# Varying a nanobody against a STAS/SEC14 domain protein

The target was a STAS/SEC14 domain-containing protein from Aquaspirillaceae: MISIQHRPYGLDVALFGTFTVDDFRAFETAVLAHAGQEGGVNVLLNLTGLLDFTVDMVLEELRFIREHQQDFGRVAIVSPEGWVSLAAHIAGLLSHTNSEYFDTPEDALTWVSGQ

The starting binder was a nanobody (VHH): QVQLVETGGGLVQAGGSLRLSCAASGRTFDSLLMAWFRQAPGTEREFVALILPIGFAKYADSVKGRFVISRDNDKNMAYLQMNSLKSEDTAIYYCGASERFPLNTPRRPEAYDYWGQGTQVTVSS

Backbone model:
Amino acid sequence: MISIQHRPYGLDVALFGTFTVDDFRAFETAVLAHAGQEGGVNVLLNLTGLLDFTVDMVLEELRFIREHQQDFGRVAIVSPEGWVSLAAHIAGLLSHTNSEYFDTPEDALTWVSGQ
Amino acid sequence: QVQLVETGGGLVQAGGSLRLSCAASGRTFDSLLMAWFRQAPGTEREFVALILPIGFAKYADSVKGRFVISRDNDKNMAYLQMNSLKSEDTAIYYCGASERFPLNTPRRPEAYDYWGQGTQVTVSS
Repeated sequence: MISIQHRPYGLDVALFGTFTVDDFRAFETAVLAHAGQEGGVNVLLNLTGLLDFTVDMVLEELRFIREHQQDFGRVAIVSPEGWVSLAAHIAGLLSHTNSEYFDTPEDALTWVSGQ
Repeated sequence: QVQLVETGGGLVQAGGSLRLSCAASGRTFDSLLMAWFRQAPGTEREFVALILPIGFAKYADSVKGRFVISRDNDKNMAYLQMNSLKSEDTAIYYCGASERFPLNTPRRPEAYDYWGQGTQVTVSS
């Protein structure tokens, strides 16, 4: 499941329970609403409620990000300790994305908002 | 429905190498988490390695640095390259697949819905 809220800094996104391809499509739509925006859209991505994801989503996510790298600004990722290696692997595939990993939403918010 | 068939098992001397293959059919391979497990007599099925379509892989500590999991998404194949084999690697090796990645428990056999029939690997001294 996905929650998306628009904030002054960009998108406030939380994933929880099972993250599906339909949830990813909602995220796509939110990002594309900012297509062509200078500096791209900043994203705070909170994964702390995420339990699993459908594997069919993974390649769709990678394709979208590769095709739309200029549509992203800063991407702050809040993840549980057990996911850091997966998150780092994804970040390595997206070497042109300005992303950082955080233990807390407070630190992620500070960074993603440019403070 | 997914069907999985393992090949490449056999008898090998300690220090030797084998490559296992897992052919998948019946569903889009790019939607599958692939894994290898093994089971020796009198033991539970043990996690060996897993791989996502994007190439993210994890290994059991006992095989890390010796085994390499890979996949060829165009051929619907997953592979396990086993190097520096030890007698403790003797087991039936199973290919498993799942349409979901359970973030907390991907090393448990219960995370996998589809299984091959297994291929025997025997490492002699």

The site combined a target strand (D52, F53, T54) with helical residues, including V55, V58, L59, L86 and H89, and loop residues such as L51 and W83. At the start, the binder's CDR3 ran along the strand, CDR2 lay against the helices, and CDR1 reached target D56 and L59. Numbering is sequential along each chain, not by an antibody scheme.

All structures and binding effects described here were computed, and none was measured. Each mutant was compared with the parent, meaning the best design up to that point.

## L52G and E99D

Replacing L52 with glycine and E99 with aspartate gave a mutant that ranked far worse. In CDR2, L52 had rested against target F53 and V55, and glycine had no side chain to do so. Nearby, binder I54 lost hold of target H89. D99 in CDR3 kept its backbone hydrogen bond to target V55, so the missing leucine seems the likelier cause.

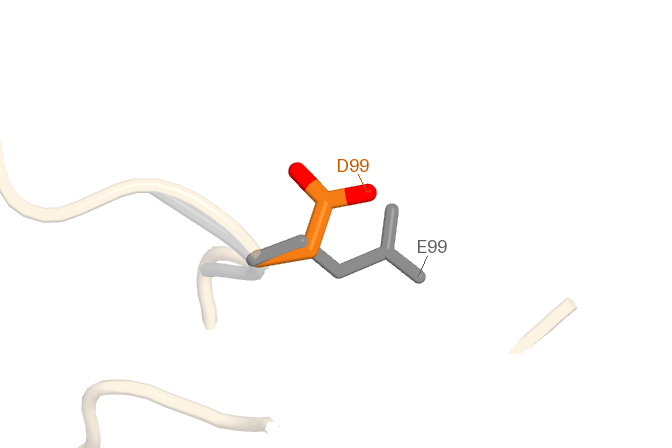
E99D, with the old side chain gray and the new one orange; target residues, blue in these close-ups, are too distant to appear. Dashes in these pictures mark polar contacts in a single prediction; the text goes by what most predictions agree on, which may be fewer bonds.

## I54S and L103M

With I54S and L103M, computed binding went up. In CDR2, serine gave up isoleucine's contact with target V58, but touched L62 and hydrogen-bonded to H89. In CDR3, methionine kept the backbone bond to target L51 and the contacts with L50, F53 and W83, while trading D52 for L86. Its flexible chain may suit that hydrophobic patch, though either replacement could explain the gain. This mutant became the parent.

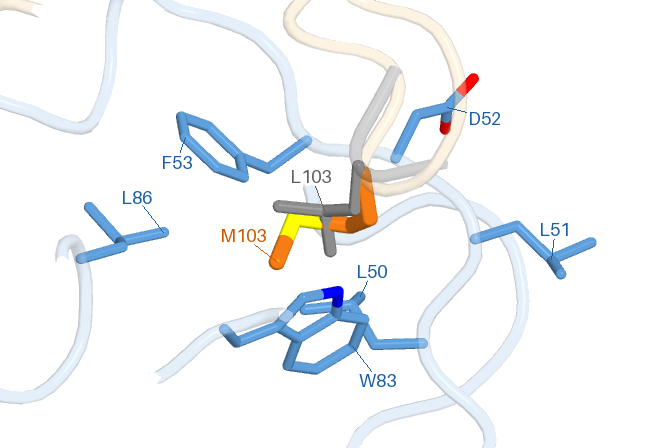
L103M among target L50, L51, D52, F53, W83 and L86.

## L33I and F56L

The L33I and F56L mutant ranked far lower and could not be placed reliably on the target. In the parent, CDR1's L33 only grazed target V55, whereas CDR2's F56 lay against S85, L86 and H89. Leucine may be a poor substitute for that broad ring, but the two effects could not be separated.

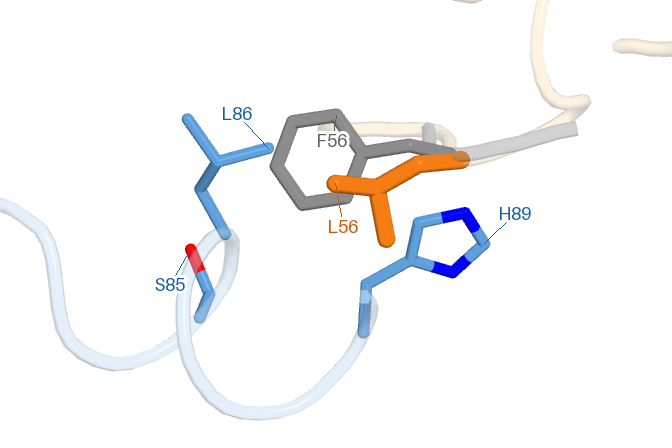
F56L, laid onto the parent's pose, beside target S85, L86 and H89.

## S31W and M103Y

The calculation strongly disfavored S31W with M103Y, and no dependable complex emerged. Both introduced large rings, one where a small CDR1 serine had met target D56, the other where methionine had fitted among target L50, F53, W83 and L86. Crowding at either spot is plausible.

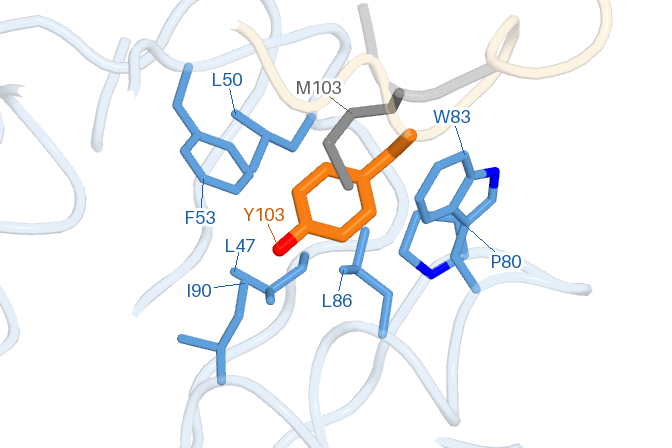
M103Y with target residues including L50, F53, W83 and L86.

## L52F and S54I

Combining L52F with S54I sent computed binding sharply down and left the binding mode uncertain. Isoleucine removed serine's hydroxyl near target H89, but the starting design had accommodated it. That casts more suspicion on phenylalanine, which may have been too bulky for leucine's place against target F53 and V55.

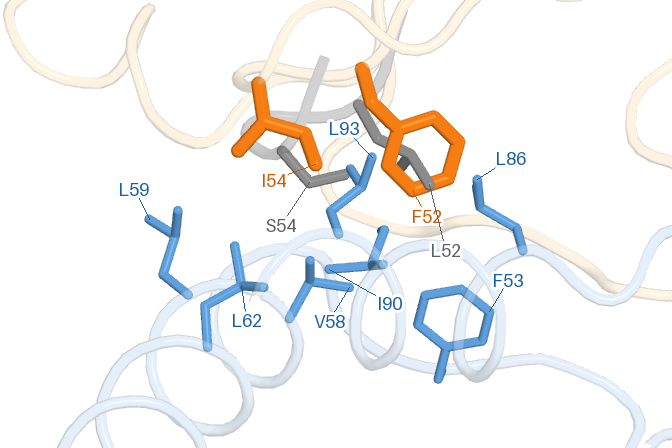
S54I and L52F near target F53, V58, L59, L62 and L93.

## S54F and M103P

A mutant carrying S54F and M103P was predicted to bind much more weakly. F54 spread across target V58, L62, L86, H89 and L93, yet P103 retained only F53 and W83. Proline has no backbone NH to donate, and the hydrogen bond to target L51 disappeared. Binder D30 and S31 also lost their contacts, so the larger footprint at position 54 came with losses elsewhere.

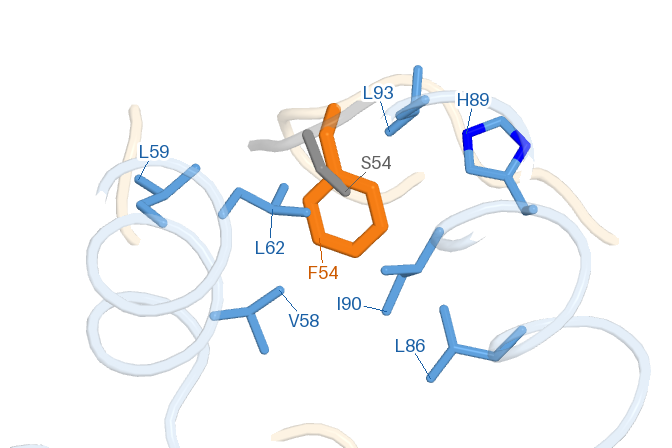
S54F among target V58, L62, L86, H89 and L93.

## P53F and F56R

P53F together with F56R ranked far worse, without a trustworthy pose. The binder's P53 had nestled against target V55, V58 and L59, and its ring probably helped shape CDR2. Phenylalanine added bulk and removed that constraint, while arginine brought a charge to the former aromatic contact with target L86 and H89. Either could have unsettled the loop.

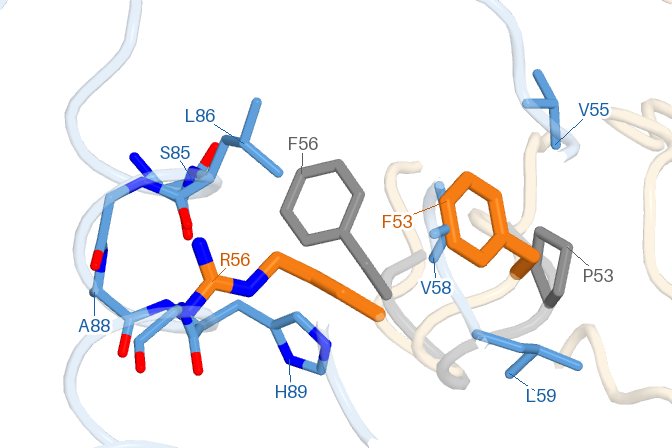
P53F and F56R, laid onto the parent's pose, near target V55, V58, L59, L86 and H89.

## L52F and F101K

Computed binding fell steeply with L52F and F101K, and the binder's position became unclear. In the parent, L52 and CDR3's F101 both touched target F53, with F101 also hydrogen-bonding to it backbone to backbone. Lysine could in principle keep that bond, but it would put a charge in a hydrophobic cluster that L52F might already be crowding.

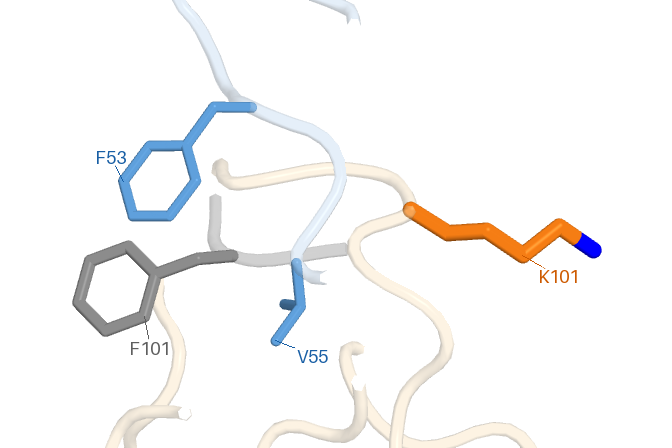
F101K, laid onto the parent's pose, beside target F53 and V55.

## S31T and P102R

The mutant with S31T and P102R ranked higher and was carried forward. T31 stayed against target D56, and R102 in CDR3 only brushed L51 and D52, as proline had. The differences lay elsewhere: binder F56, K58 and F101 all gained contact with target W83, while P53 lost target L59 and M103 lost L86. The loops may have settled better around the tryptophan, but the replaced residues' own contacts did not explain the gain.

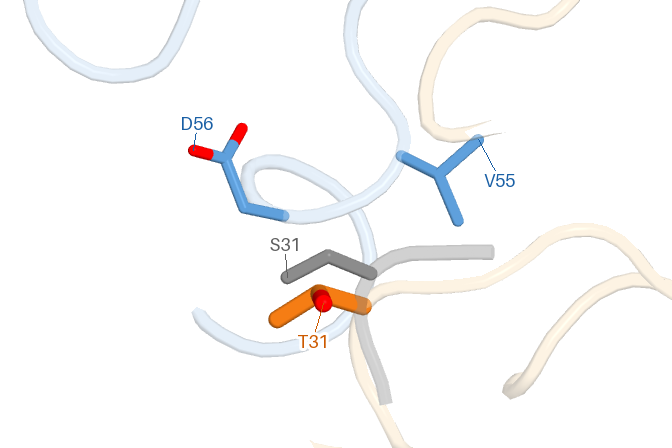
S31T next to target V55 and D56.

## L32V and P53E

L32V paired with P53E was heavily disfavored and yielded no convincing complex. L32 in CDR1 had made only marginal contact with target V55. Glutamate, however, replaced a proline lying against target V55 and V58, nonpolar side chains with little to offer a carboxylate. That mismatch is a reasonable, though unproven, explanation.

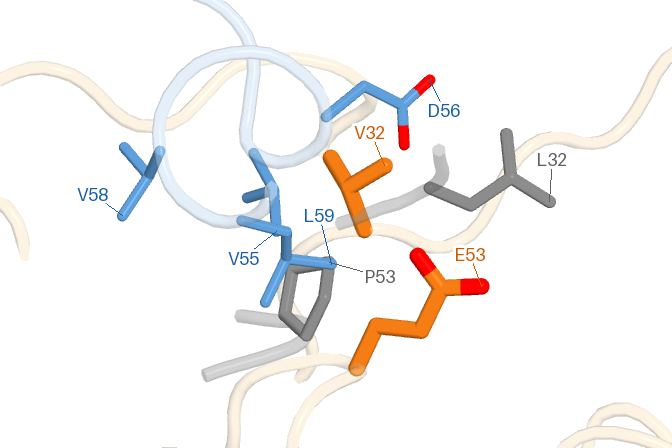
P53E and L32V near target V55, D56, V58 and L59.

## S54L and R100H

With S54L and R100H, the binder was predicted to bind far more weakly. R100 in CDR3 had formed a salt bridge with target D52 and a hydrogen bond to T18. Histidine, shorter and usually neutral, hydrogen-bonded to D52 and touched T54 but lost both original interactions. L54 exchanged target L62 for L59 and L93, and binder L52 came away from target F53 and V55. Both changes may have contributed.

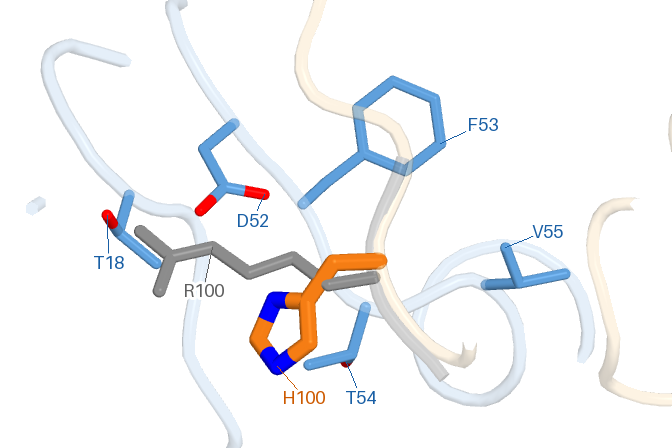
R100H with target T18, D52, F53, T54 and V55.

## L33F and F56Y

Introducing L33F and F56Y produced a much lower rank and an unreliable pose. Tyrosine added only a hydroxyl to a ring that had touched target W83, S85, L86 and H89, so space there may be tight. Alternatively, enlarging L33, which scarcely reached target V55, may have disturbed the nanobody's own loops.

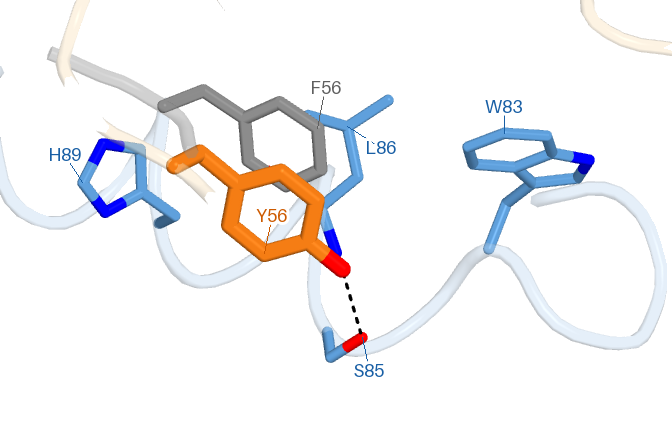
F56Y beside target W83, S85, L86 and H89.

## S54F and M103P on the updated parent

In the parent carrying T31 and R102, S54F with M103P again ranked far worse. F54 made the same broad helical contacts as before. M103 had by now reached target L50, L51, D52, F53, P80 and W83, but proline touched only W83 and again lacked the backbone bond to L51. New contacts from binder F101 to target L86 and from R102 to D52 evidently did not compensate.

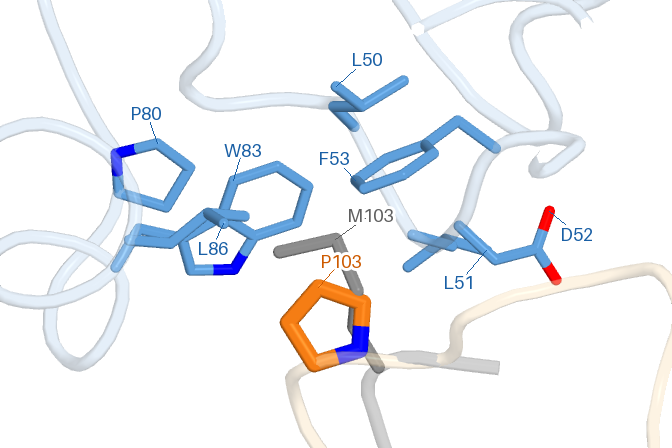
M103P among target L50, L51, D52, F53, P80, W83 and L86.

## F56L and F101Y

F56L and F101Y lowered computed binding greatly. Leucine kept target H89 but gave up W83, S85 and L86. Y101 preserved its backbone bond and contact with target F53, yet it too lost W83, as did binder K58. This retreat from the tryptophan suggests that the surrounding cluster mattered, whichever replacement disrupted it.

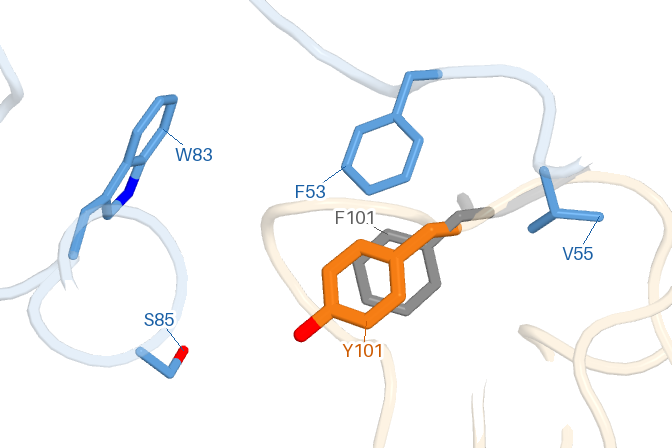
F101Y with target F53, V55, W83 and S85.

## L33H and F101D

The calculation strongly disfavored L33H with F101D and could not settle on a binding mode. Aspartate removed the ring that had touched target F53 and W83 and placed a negative charge at a hydrophobic spot. Histidine also made position 33, at the fringe of target V55, more polar. Either could have been costly.

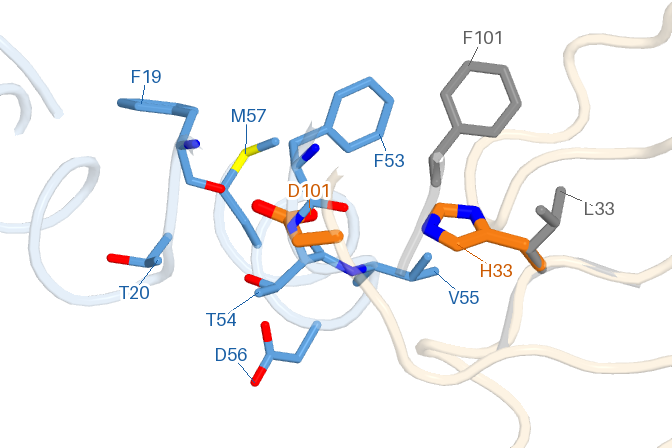
F101D and L33H, laid onto the parent's pose, near target F53, T54, V55 and D56.

## L33T and P53L

The L33T and P53L mutant ranked much worse, with no credible placement on the target. Leucine is hydrophobic enough for target V55 and V58, so proline's compact shape may have mattered more than its nonpolar character. However, every mutant altered at position 33 had also lost a reliable pose, leaving the cause open.

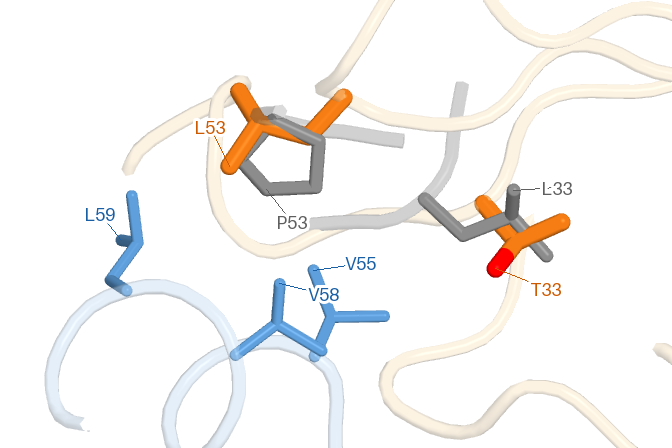
P53L and L33T near target V55, V58 and L59.

## A57T and K58L

With A57T and K58L in CDR2, the binder was predicted to bind more tightly, and this mutant became the parent. Neither alanine nor threonine at position 57 made lasting contact with the target. L58 touched target W83 as lysine had, while binder P53 lost target V58. An uncharged side chain may suit the tryptophan's surface better, although an indirect effect of T57 cannot be excluded.

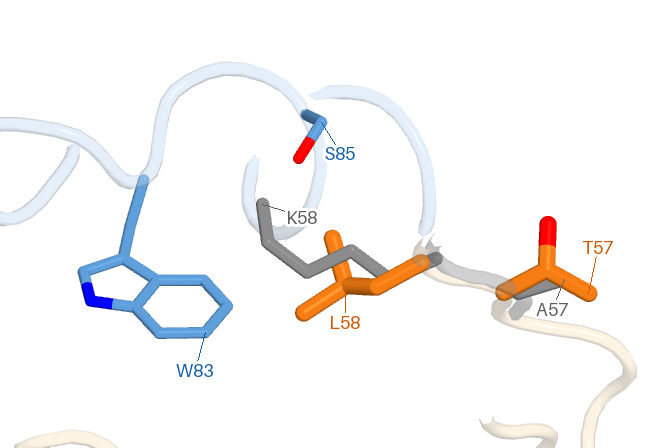
K58L and A57T beside target W83 and S85.

## T31L and M103Y

Computed binding dropped sharply for T31L with M103Y, and the pose was again doubtful. Leucine put a larger, nonpolar group beside target D56, while tyrosine replaced the flexible methionine between target L50, F53, P80 and W83. Both times tyrosine was tried here, position 31 was enlarged too, so its own effect remained unresolved.

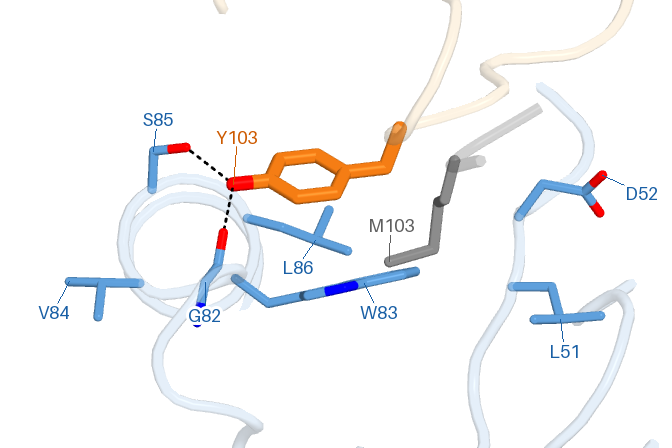
M103Y with target residues including L51, D52, W83 and L86.

## What this target wants from a binder

The best design overall carried S31T, I54S, A57T, K58L, P102R and L103M. It ranked far better than the start and had a confidently predicted interface.

Its sequence was: QVQLVETGGGLVQAGGSLRLSCAASGRTFDTLLMAWFRQAPGTEREFVALILPSGFTLYADSVKGRFVISRDNDKNMAYLQMNSLKSEDTAIYYCGASERFRMNTPRRPEAYDYWGQGTQVTVSS

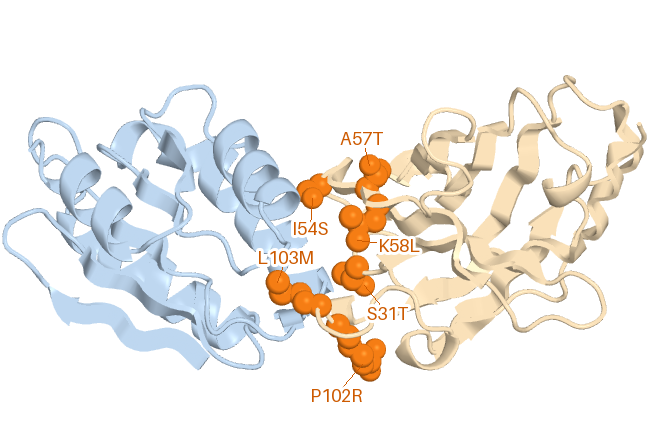
The final complex, with the target pale blue, the binder pale orange and the side chains that differ from the start as orange spheres.

The predictions favor a CDR3 that pairs with the target's backbone, with binder E99, F101 and M103 hydrogen-bonded to target V55, F53 and L51, respectively. They favor arginine at binder position 100 for the salt bridge to target D52, and a flexible hydrophobic residue such as methionine at 103. Target W83 is best surrounded by nonpolar side chains, here binder F56, L58, F101, M103 and P106.

In CDR2, the calculations prefer leucine at 52 against target F53 and V55, compact proline at 53, and serine at 54 to hydrogen-bond with target H89. In CDR1, they favor a small polar residue at 31 beside target D56, with L33 left in place.

The changes to avoid, by these predictions, are proline or tyrosine at binder position 103, glycine or phenylalanine at 52, bulky residues at 31 or 54, charges at 53, 56 or 101, and even conservative swaps of F56 or F101. Because every replacement was tested with a partner, these preferences are inferred from pairs, and none has been established for a single position.